Fitting a helical minibinder to a DNA polymerase

The binder covers a surface of helices, strands and loops, where hydrophobic side chains lie among charged ones, on the DNA-directed DNA polymerase of Candidatus Vidania fulgoroideae. The target shown may be one domain of that enzyme.

Target: MRRFVVLDVETTGLSPIKGDRIIEIALVEINAGLITGKEYHVFVNPGVFISNAAYKIHGITNSFLLGKPCFGDISTSLISFIADAPLVAHNAAFDARFLFCEFQRLAIPFNYIFIDTLRIFQKLFPGRRNNLIALCKRYAISYFRQHSALHDARVLAMLFLKLLRLKHMASAKVA

Starting binder, 63 residues forming two helices: MYTDEEIDEFMAELRQQVQEIQEELAEVAPSDDEEALEVMAELYQILQDQLDENTDKLFDMLF

Here is the predicted structure of the unmutated complex.
């Protein structure tokens, strides 16, 4: 498999079934074992009010998002960028639930494959902290802008490449 | 060792599984109804379990 798309989203809250919506989407391409530099980055008008608690996490205001396209406006470009690539996300069920709900609201088929980097790191390093902050510290990756979808997706892309390198080393030793 | 064809076939099966979960979610009426929320929560748990299993298999098949 040659192409992966690393995904991160920011949201109005933690639960799409309770009405929370996506407000930022970032995609970073990995192809042929390289971060290619192709990226997709949008802010999305969620059509709902953003609480002060959500604002404190991501720093994004209701007024900023009011001028942004709604999810329906960007769905075609999002689908086009992903194409048939597996989506790579840290705690992927979170991102998957939000995307399912957005696509379902639009009656658009959603049949994407997810690779959960949190699960992979938890299996490789049990009993260790495996959140993005801890992994960036472990692998000496600069991590300056927590809860910026683009920064988080870029960081995760670098971690995913390191994870794949570790996998190859482990397989070579067993064989 | 997995061929490109075997990986593609497995990925097609995964896409179908994900689509089936979405089709089941589409049958749940959008509402604040407690039964609908419970069904949606069950389907999301099935999605989580599927993602975990598929992550393990797909990572081994690709690398």
């Amino acid at each position: 498999m040659r192409r992966f798309v690393v995904l991160d989203v920011e949201t109005t809250g933690l639960s799409p079934i309770k009405g929370d919506r996506i407000i930022e989407i970032a995609l970073v391409e990995i192809n042929a074992g390289l971060i290619t530099g192709k990226e997709y980055h949008v802010f999305v008008n969620p059509g709902v009010f953003i609480s002060n608690a959500a604002y404190k996490i991501h720093g994004i205001t209701n007024s900023f998002l009011l001028g942004k396209p709604c999810f329906g406006d960007i769905s075609t470009s999002l689908i086009s960028f992903i194409a048939d690539a597996p989506l790579v996300a840290h705690n992927a069920a979170f991102d998957a639930r939000f995307l399912f709900c957005e696509f379902q609201r639009l009656a658009i088929p959603f049949n994407y494959i997810f690779i959960d980097t949190l699960r992979i790191f938890q299996k490789l390093f049990p009993g260790r902290r495996n959140n993005l902050i801890a992994l960036c510290k472990r692998y000496a990756i600069s991590y300056f802008r927590q809860h910026s979808a683009l920064h988080d997706a870029r960081v995760l892309a670098m971690l995913f490449l390191k994870l794949l390198r570790l996998k190859h080393m482990a397989s070579a030793k067993v064989a | 060792m997995y061929t490109d064809e075997e990986i593609d076939e497995f990925m097609a099966e995964l896409r179908q599984q994900v689509q089936e979960i979405q089709e089941e979610l589409a049958e749940v009426a959008p509402s604040d109804d407690e039964e609908a929320l419970e069904v949606m929560a069950e389907l999301y748990q099935i999605l989580q379990d599927q993602l975990d299993e598929n992550t393990d298999k797909l990572f081994d098949m690709l690398f």

All structures and binding effects here are inferred by computation, not measured. Each candidate makes substitutions in the binder and is compared with the running best, initially the starting design.

1. Problem: Binder Leu51 and Leu58, in the second helix, rest against target Ala92, Ala93 and Phe114, and against Ile115, respectively. Do p.Leu51Phe and p.Leu58Gly together strengthen the binder's hold? Solution: No, predicted binding gets far weaker, and both are dropped. No reliable bound structure emerges. The ring may crowd the alanines, while glycine removes a hydrophobic side chain and loosens the helix; either could be responsible.

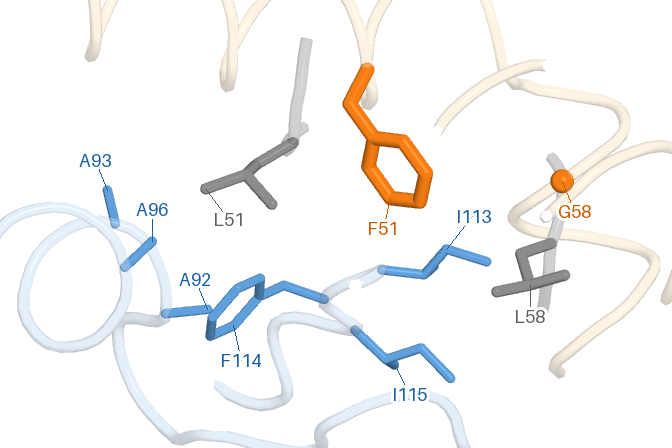
p.Leu51Phe and p.Leu58Gly overlaid on the earlier pose near target Ala92, Phe114 and Ile115, with old side chains gray, new ones orange and target residues blue. Throughout, dashed lines are the polar contacts of just the one model drawn; some don't hold up in repeat predictions, and the text doesn't count them.

2. Problem: Met11, in the first helix, lies against target Pro86 and Ile113. Would you expect p.Met11Ser to help the binder engage? Solution: No, it is predicted to hinder engagement, so methionine stays. The variant's placement is uncertain, but serine is probably too short to cover this patch.

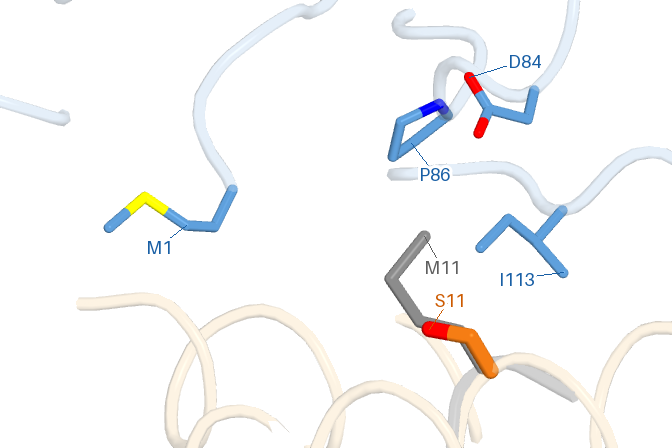
p.Met11Ser beside target Pro86 and Ile113.

3. Problem: Phe63, the binder's last residue, touches target Phe4 and Leu164. If the budget covers only improvements, does p.Phe63Gln qualify? Solution: It qualifies; predicted binding goes up, making this the running best. Gln63 lies against target Lys167 instead. A polar residue may suit the exposed chain end, though the contacts alone do not explain the gain.

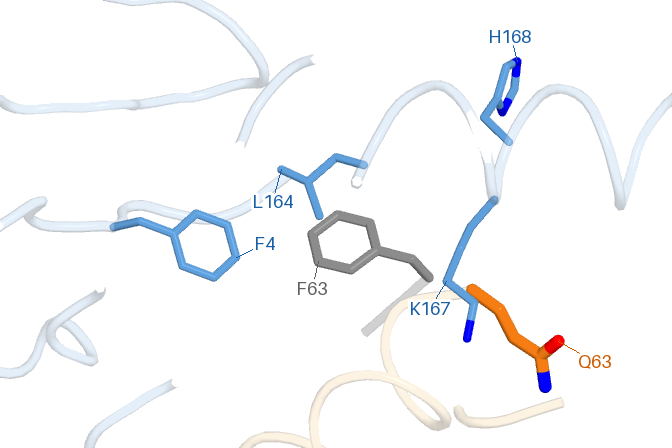
p.Phe63Gln with target Phe4, Leu164 and Lys167.

4. Problem: Gln22, in the first helix, touches target Phe100, Pro109 and Phe110 and hydrogen-bonds to Gln104 and the backbone of Ile108 and Phe110. Does p.Gln22Glu leave binding unchanged? Solution: No, predicted binding goes down, and glutamine stays. Glu22 still meets both phenylalanines but loses Pro109 and the hydrogen bonds. Burying a charge that cannot donate hydrogen bonds among rings and backbone carbonyls is probably costly.

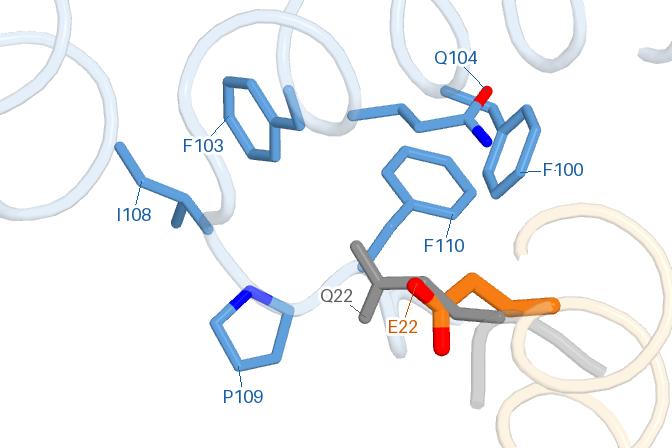
p.Gln22Glu among target Phe100, Gln104, Ile108 and Phe110.

5. Problem: Leu51 sits against target Ala92, Ala93 and Phe114. What would you expect p.Leu51Lys to do to binding, if anything? Solution: Probably weaken it, by the prediction, so leucine stays. Lys51 keeps those neighbors and reaches target Ala96, but the extra contact likely cannot pay for placing a charge in a nonpolar site.

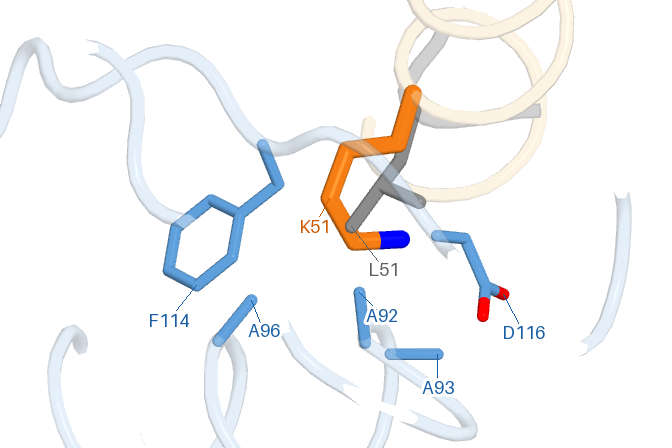
p.Leu51Lys with target Ala92, Ala93, Ala96 and Phe114.

6. Problem: Asp8, early in the first helix, forms a salt bridge with target Arg2. Does p.Asp8Tyr strengthen the binder's hold? Solution: No, computed binding gets weaker, and aspartate stays. Tyr8 leans on target Met1, apparently a poor exchange for the charge pairing.

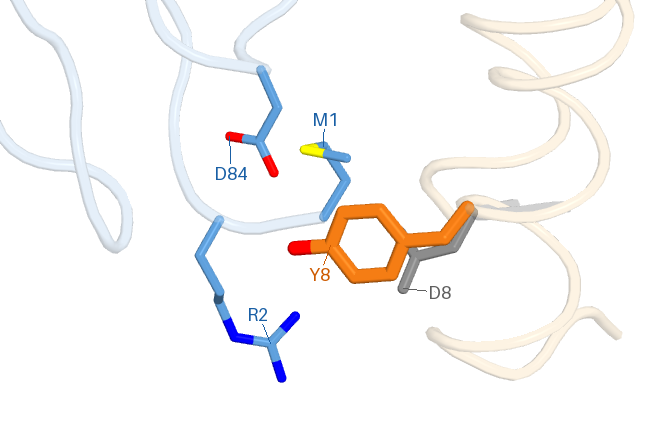
p.Asp8Tyr near target Met1 and Arg2.

7. Problem: Tyr44, in the second helix, contacts target Ile17, Phe100 and Cys101. Would you expect p.Tyr44Phe to help engagement? Solution: Yes, it is predicted to help, and it joins the running best. Phe44 keeps those contacts and adds target Arg97, while binder Leu25 reaches target Gln104. The ring plausibly settles better into this mostly hydrophobic site without a hydroxyl to bury.

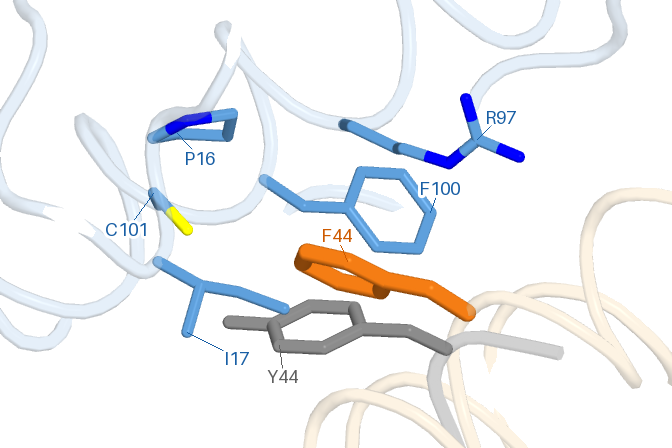
p.Tyr44Phe among target Ile17, Arg97, Phe100 and Cys101.

8. Problem: Ala26, in the first helix, grazes target Gln104, and Leu51 meets target Ala92, Ala93, Phe114 and Asp116. On a budget for improvements only, does p.Ala26Thr with p.Leu51Ile qualify? Solution: It doesn't; predicted binding is about flat, and neither is kept. Thr26 finds no lasting partner, while Ile51 retains the alanines and Phe114. Position 51 seems to tolerate another aliphatic side chain of the same size.

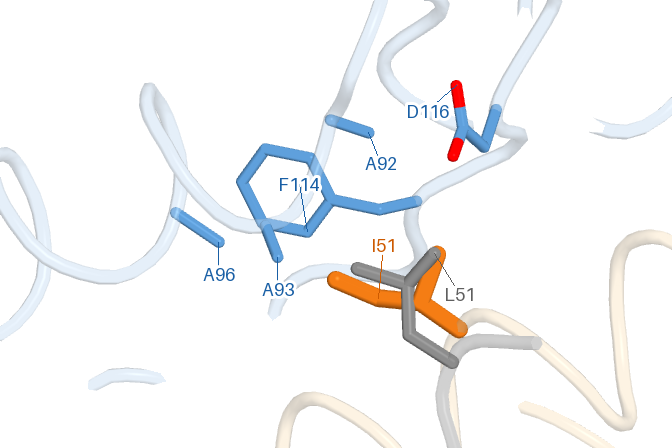
p.Leu51Ile with target Ala92, Ala93, Phe114 and Asp116.

9. Problem: Leu25, in the first helix, touches target Phe100 and Gln104, while Leu51 covers target Ala92, Ala93, Phe114 and Asp116. Do p.Leu25Lys and p.Leu51Gly leave binding unchanged? Solution: No, predicted binding falls sharply, and both are discarded. The complex cannot be modelled with confidence. Lysine may bring charge against Phe100 and glycine may leave a cavity, but their effects cannot be separated.

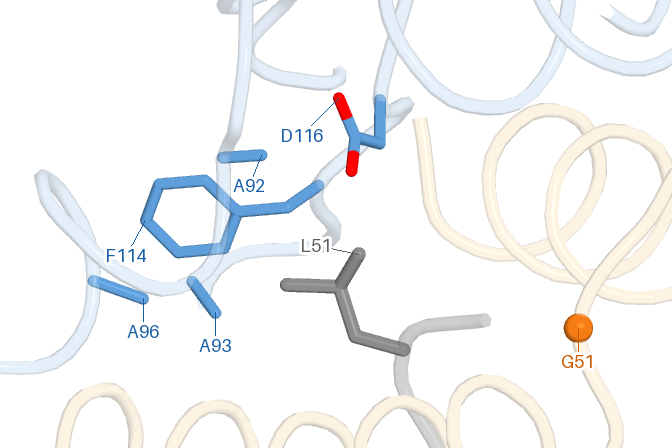
p.Leu51Gly overlaid on the earlier pose near target Ala92, Ala93 and Phe114.

10. Problem: Met11 touches target Pro86 and Ile113, and Ala26 brushes target Gln104. Gln48, in the second helix, meets target Ala93 and hydrogen-bonds to Arg97. What would you expect from p.Met11Glu, p.Ala26Thr and p.Gln48Lys together? Solution: Probably weaker binding, the prediction says, so the running best stands. Glu11 keeps Ile113 and forms a salt bridge with target Arg2, Thr26 only skims Gln104, and Lys48 keeps Ala93 without the hydrogen bond. These mixed changes single out no cause.

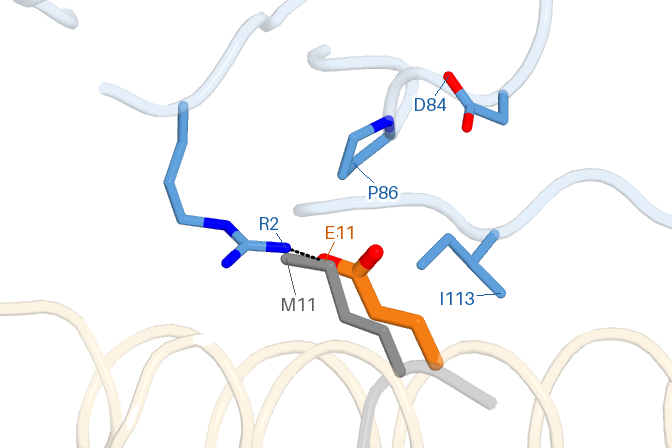
p.Met11Glu with target Arg2, Pro86 and Ile113.

11. Problem: Ala41, in the second helix, just reaches target Ile17. Does p.Ala41Glu strengthen the binder's hold? Solution: No, predicted binding stays roughly where it was, and alanine remains. Glu41 meets Ile17 more fully, but the Leu25 contact with target Gln104 and the Gln48 hydrogen bond to target Arg97 disappear, perhaps cancelling any benefit.

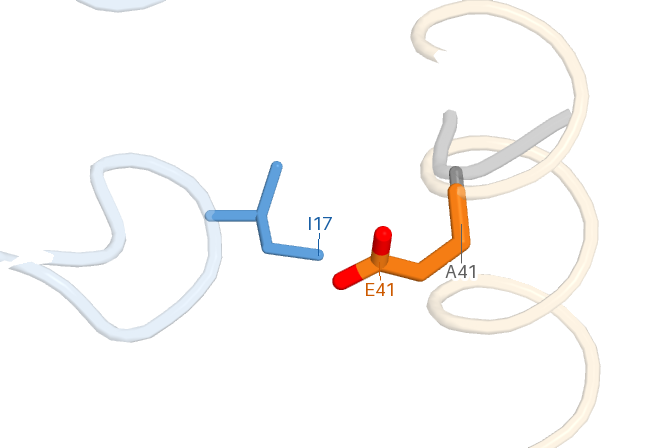
p.Ala41Glu beside target Ile17.

12. Problem: Val18, in the first helix, touches target Asn111. In the second, Thr55 hydrogen-bonds to the backbone of target Asp116 and touches Ile120, while Phe59 rests on target Ile120 and Leu163. Would you expect p.Val18Trp, p.Thr55Asn and p.Phe59Arg to help? Solution: No, they are predicted to hinder engagement severely, and none is kept. No dependable arrangement emerges. Tryptophan's bulk, a disturbed hydrogen bond or arginine's charge on a hydrophobic patch could each contribute.

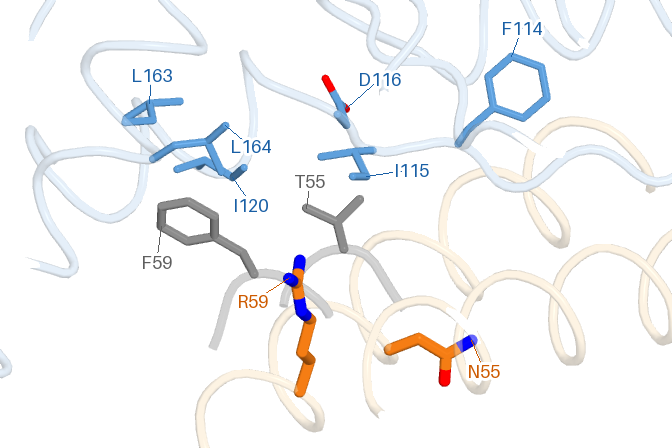
p.Thr55Asn and p.Phe59Arg overlaid on the earlier pose near target Asp116, Ile120 and Leu163.

13. Problem: Met11 contacts target Pro86 and Ile113, and Leu14, a helical turn away, also meets Ile113. With funds only for improvements, does p.Met11Glu with p.Leu14Ile qualify? Solution: It qualifies; predicted binding rises, and both enter the running best. Both new residues touch Ile113, Glu11 pairs with target Arg2, and binder Arg15 gains a hydrogen bond to the backbone of target Asn111. Glutamate may offer reach that serine lacks, but the same salt bridge appears in candidate 10, so it cannot take sole credit.

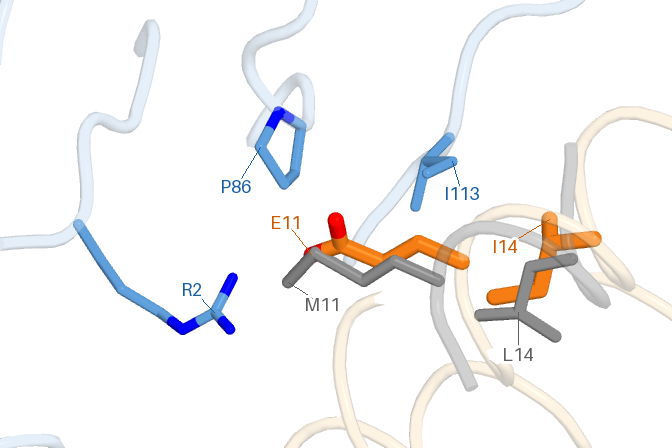
p.Met11Glu and p.Leu14Ile with target Arg2, Pro86 and Ile113.

14. Problem: Ala26 lightly touches target Gln104, and Pro30, further along the first helix, has no regular target partner. Do p.Ala26Thr and p.Pro30Lys leave binding unchanged? Solution: No, predicted binding goes up, and both are carried forward. The contacts do not explain it: Thr26 still only grazes Gln104, and Lys30 stays clear of the target. Replacing proline may steady the helix, though that substitution is not tested alone.

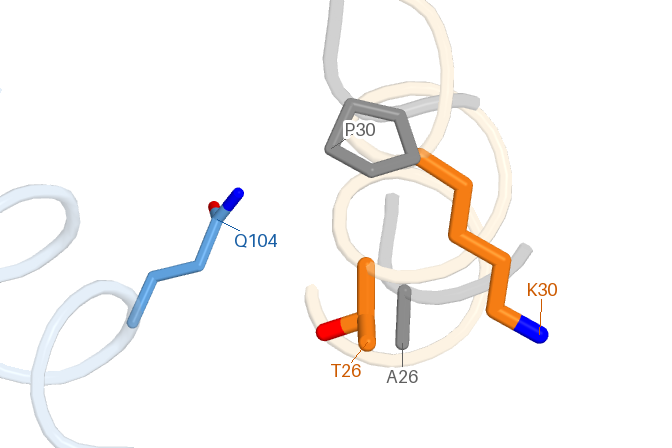
p.Ala26Thr and p.Pro30Lys with target Gln104.

15. Problem: Gln22 touches target Phe100, Pro109 and Phe110 and hydrogen-bonds to the backbone of Ile108 and Phe110. In the second helix, Leu37 skims target Ile17 and Gln48 meets target Ala93. What would you expect from p.Gln22Leu, p.Leu37His and p.Gln48Lys? Solution: Probably stronger binding, as computed, and all three join the running best. Leu22 gives up the hydrogen bonds and lies against target Phe100, Phe110 and Asn111; His37 rests on Ile17, and Lys48 keeps Ala93. Binder Gln19 and Thr26 gain hydrogen bonds to target Asn111 and Gln104, respectively. Leucine plausibly suits the aromatic site better than charged glutamate, but the gain belongs to the set.

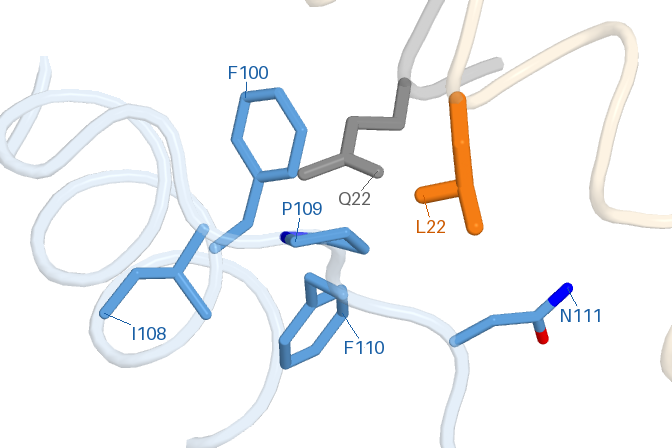
p.Gln22Leu with target Phe100, Phe110 and Asn111.

16. Problem: Val18 now only brushes target Asn111, and Phe59 contacts target Ile120 and Leu163. Do p.Val18Ser and p.Phe59Met strengthen the binder's hold? Solution: No, predicted binding stays about level, and neither is kept. Ser18 remains marginal, while Met59 retains both contacts and adds target Phe160. Position 59 may need a hydrophobic side chain more than a ring.

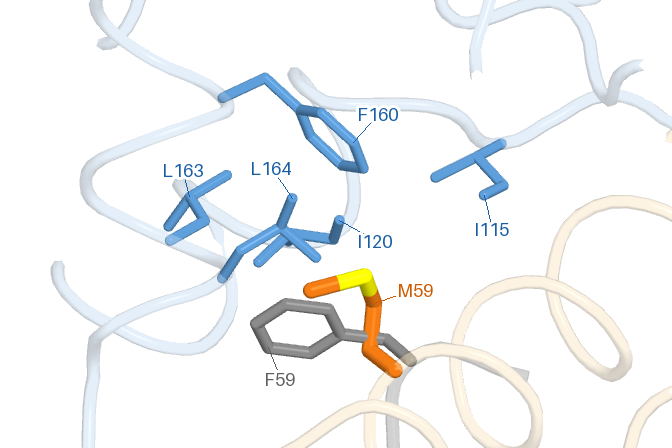
p.Phe59Met with target Ile120, Phe160 and Leu163.

The overall best is candidate 15, which accumulates the substitutions of candidates 3, 7, 13, 14 and 15. It has a confidently modelled interface and is predicted to bind far better than the start.

Final binder: MYTDEEIDEFEAEIRQQVQEILEELTEVAKSDDEEAHEVMAELFQILKDQLDENTDKLFDMLQ

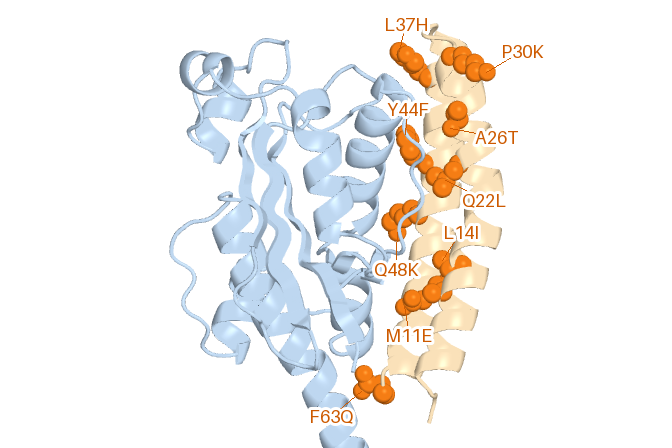
The whole final complex, with the target pale blue, the binder pale orange and side chains that differ from the start as orange spheres.

The predictions favor a hydrophobic center: binder Phe44 against target Ile17, Phe100 and Cys101, Leu22 and Leu25 on target Phe100, and leucine or isoleucine at binder position 51 beside target Ala93 and Phe114. Toward the binder's end, they favor keeping Leu58 on target Ile115, Thr55 bonded to the backbone of target Asp116, and phenylalanine or methionine at position 59 over target Ile120 and Leu163, though these are tested only in combinations.

Around that center, the favored residues are polar: binder Asp8 and Glu11 (the latter alongside Ile14) pair with target Arg2, Asp56 pairs with target Arg119 and Lys123, and Gln63 lies against target Lys167. The predictions disfavor glutamate at binder position 22, lysine at 51, serine at 11 and tyrosine at 8, as well as the combinations that put glycine into the second helix's hydrophobic face. Context matters too: the three substitutions that lower predicted binding together in candidate 10 all appear in the final design.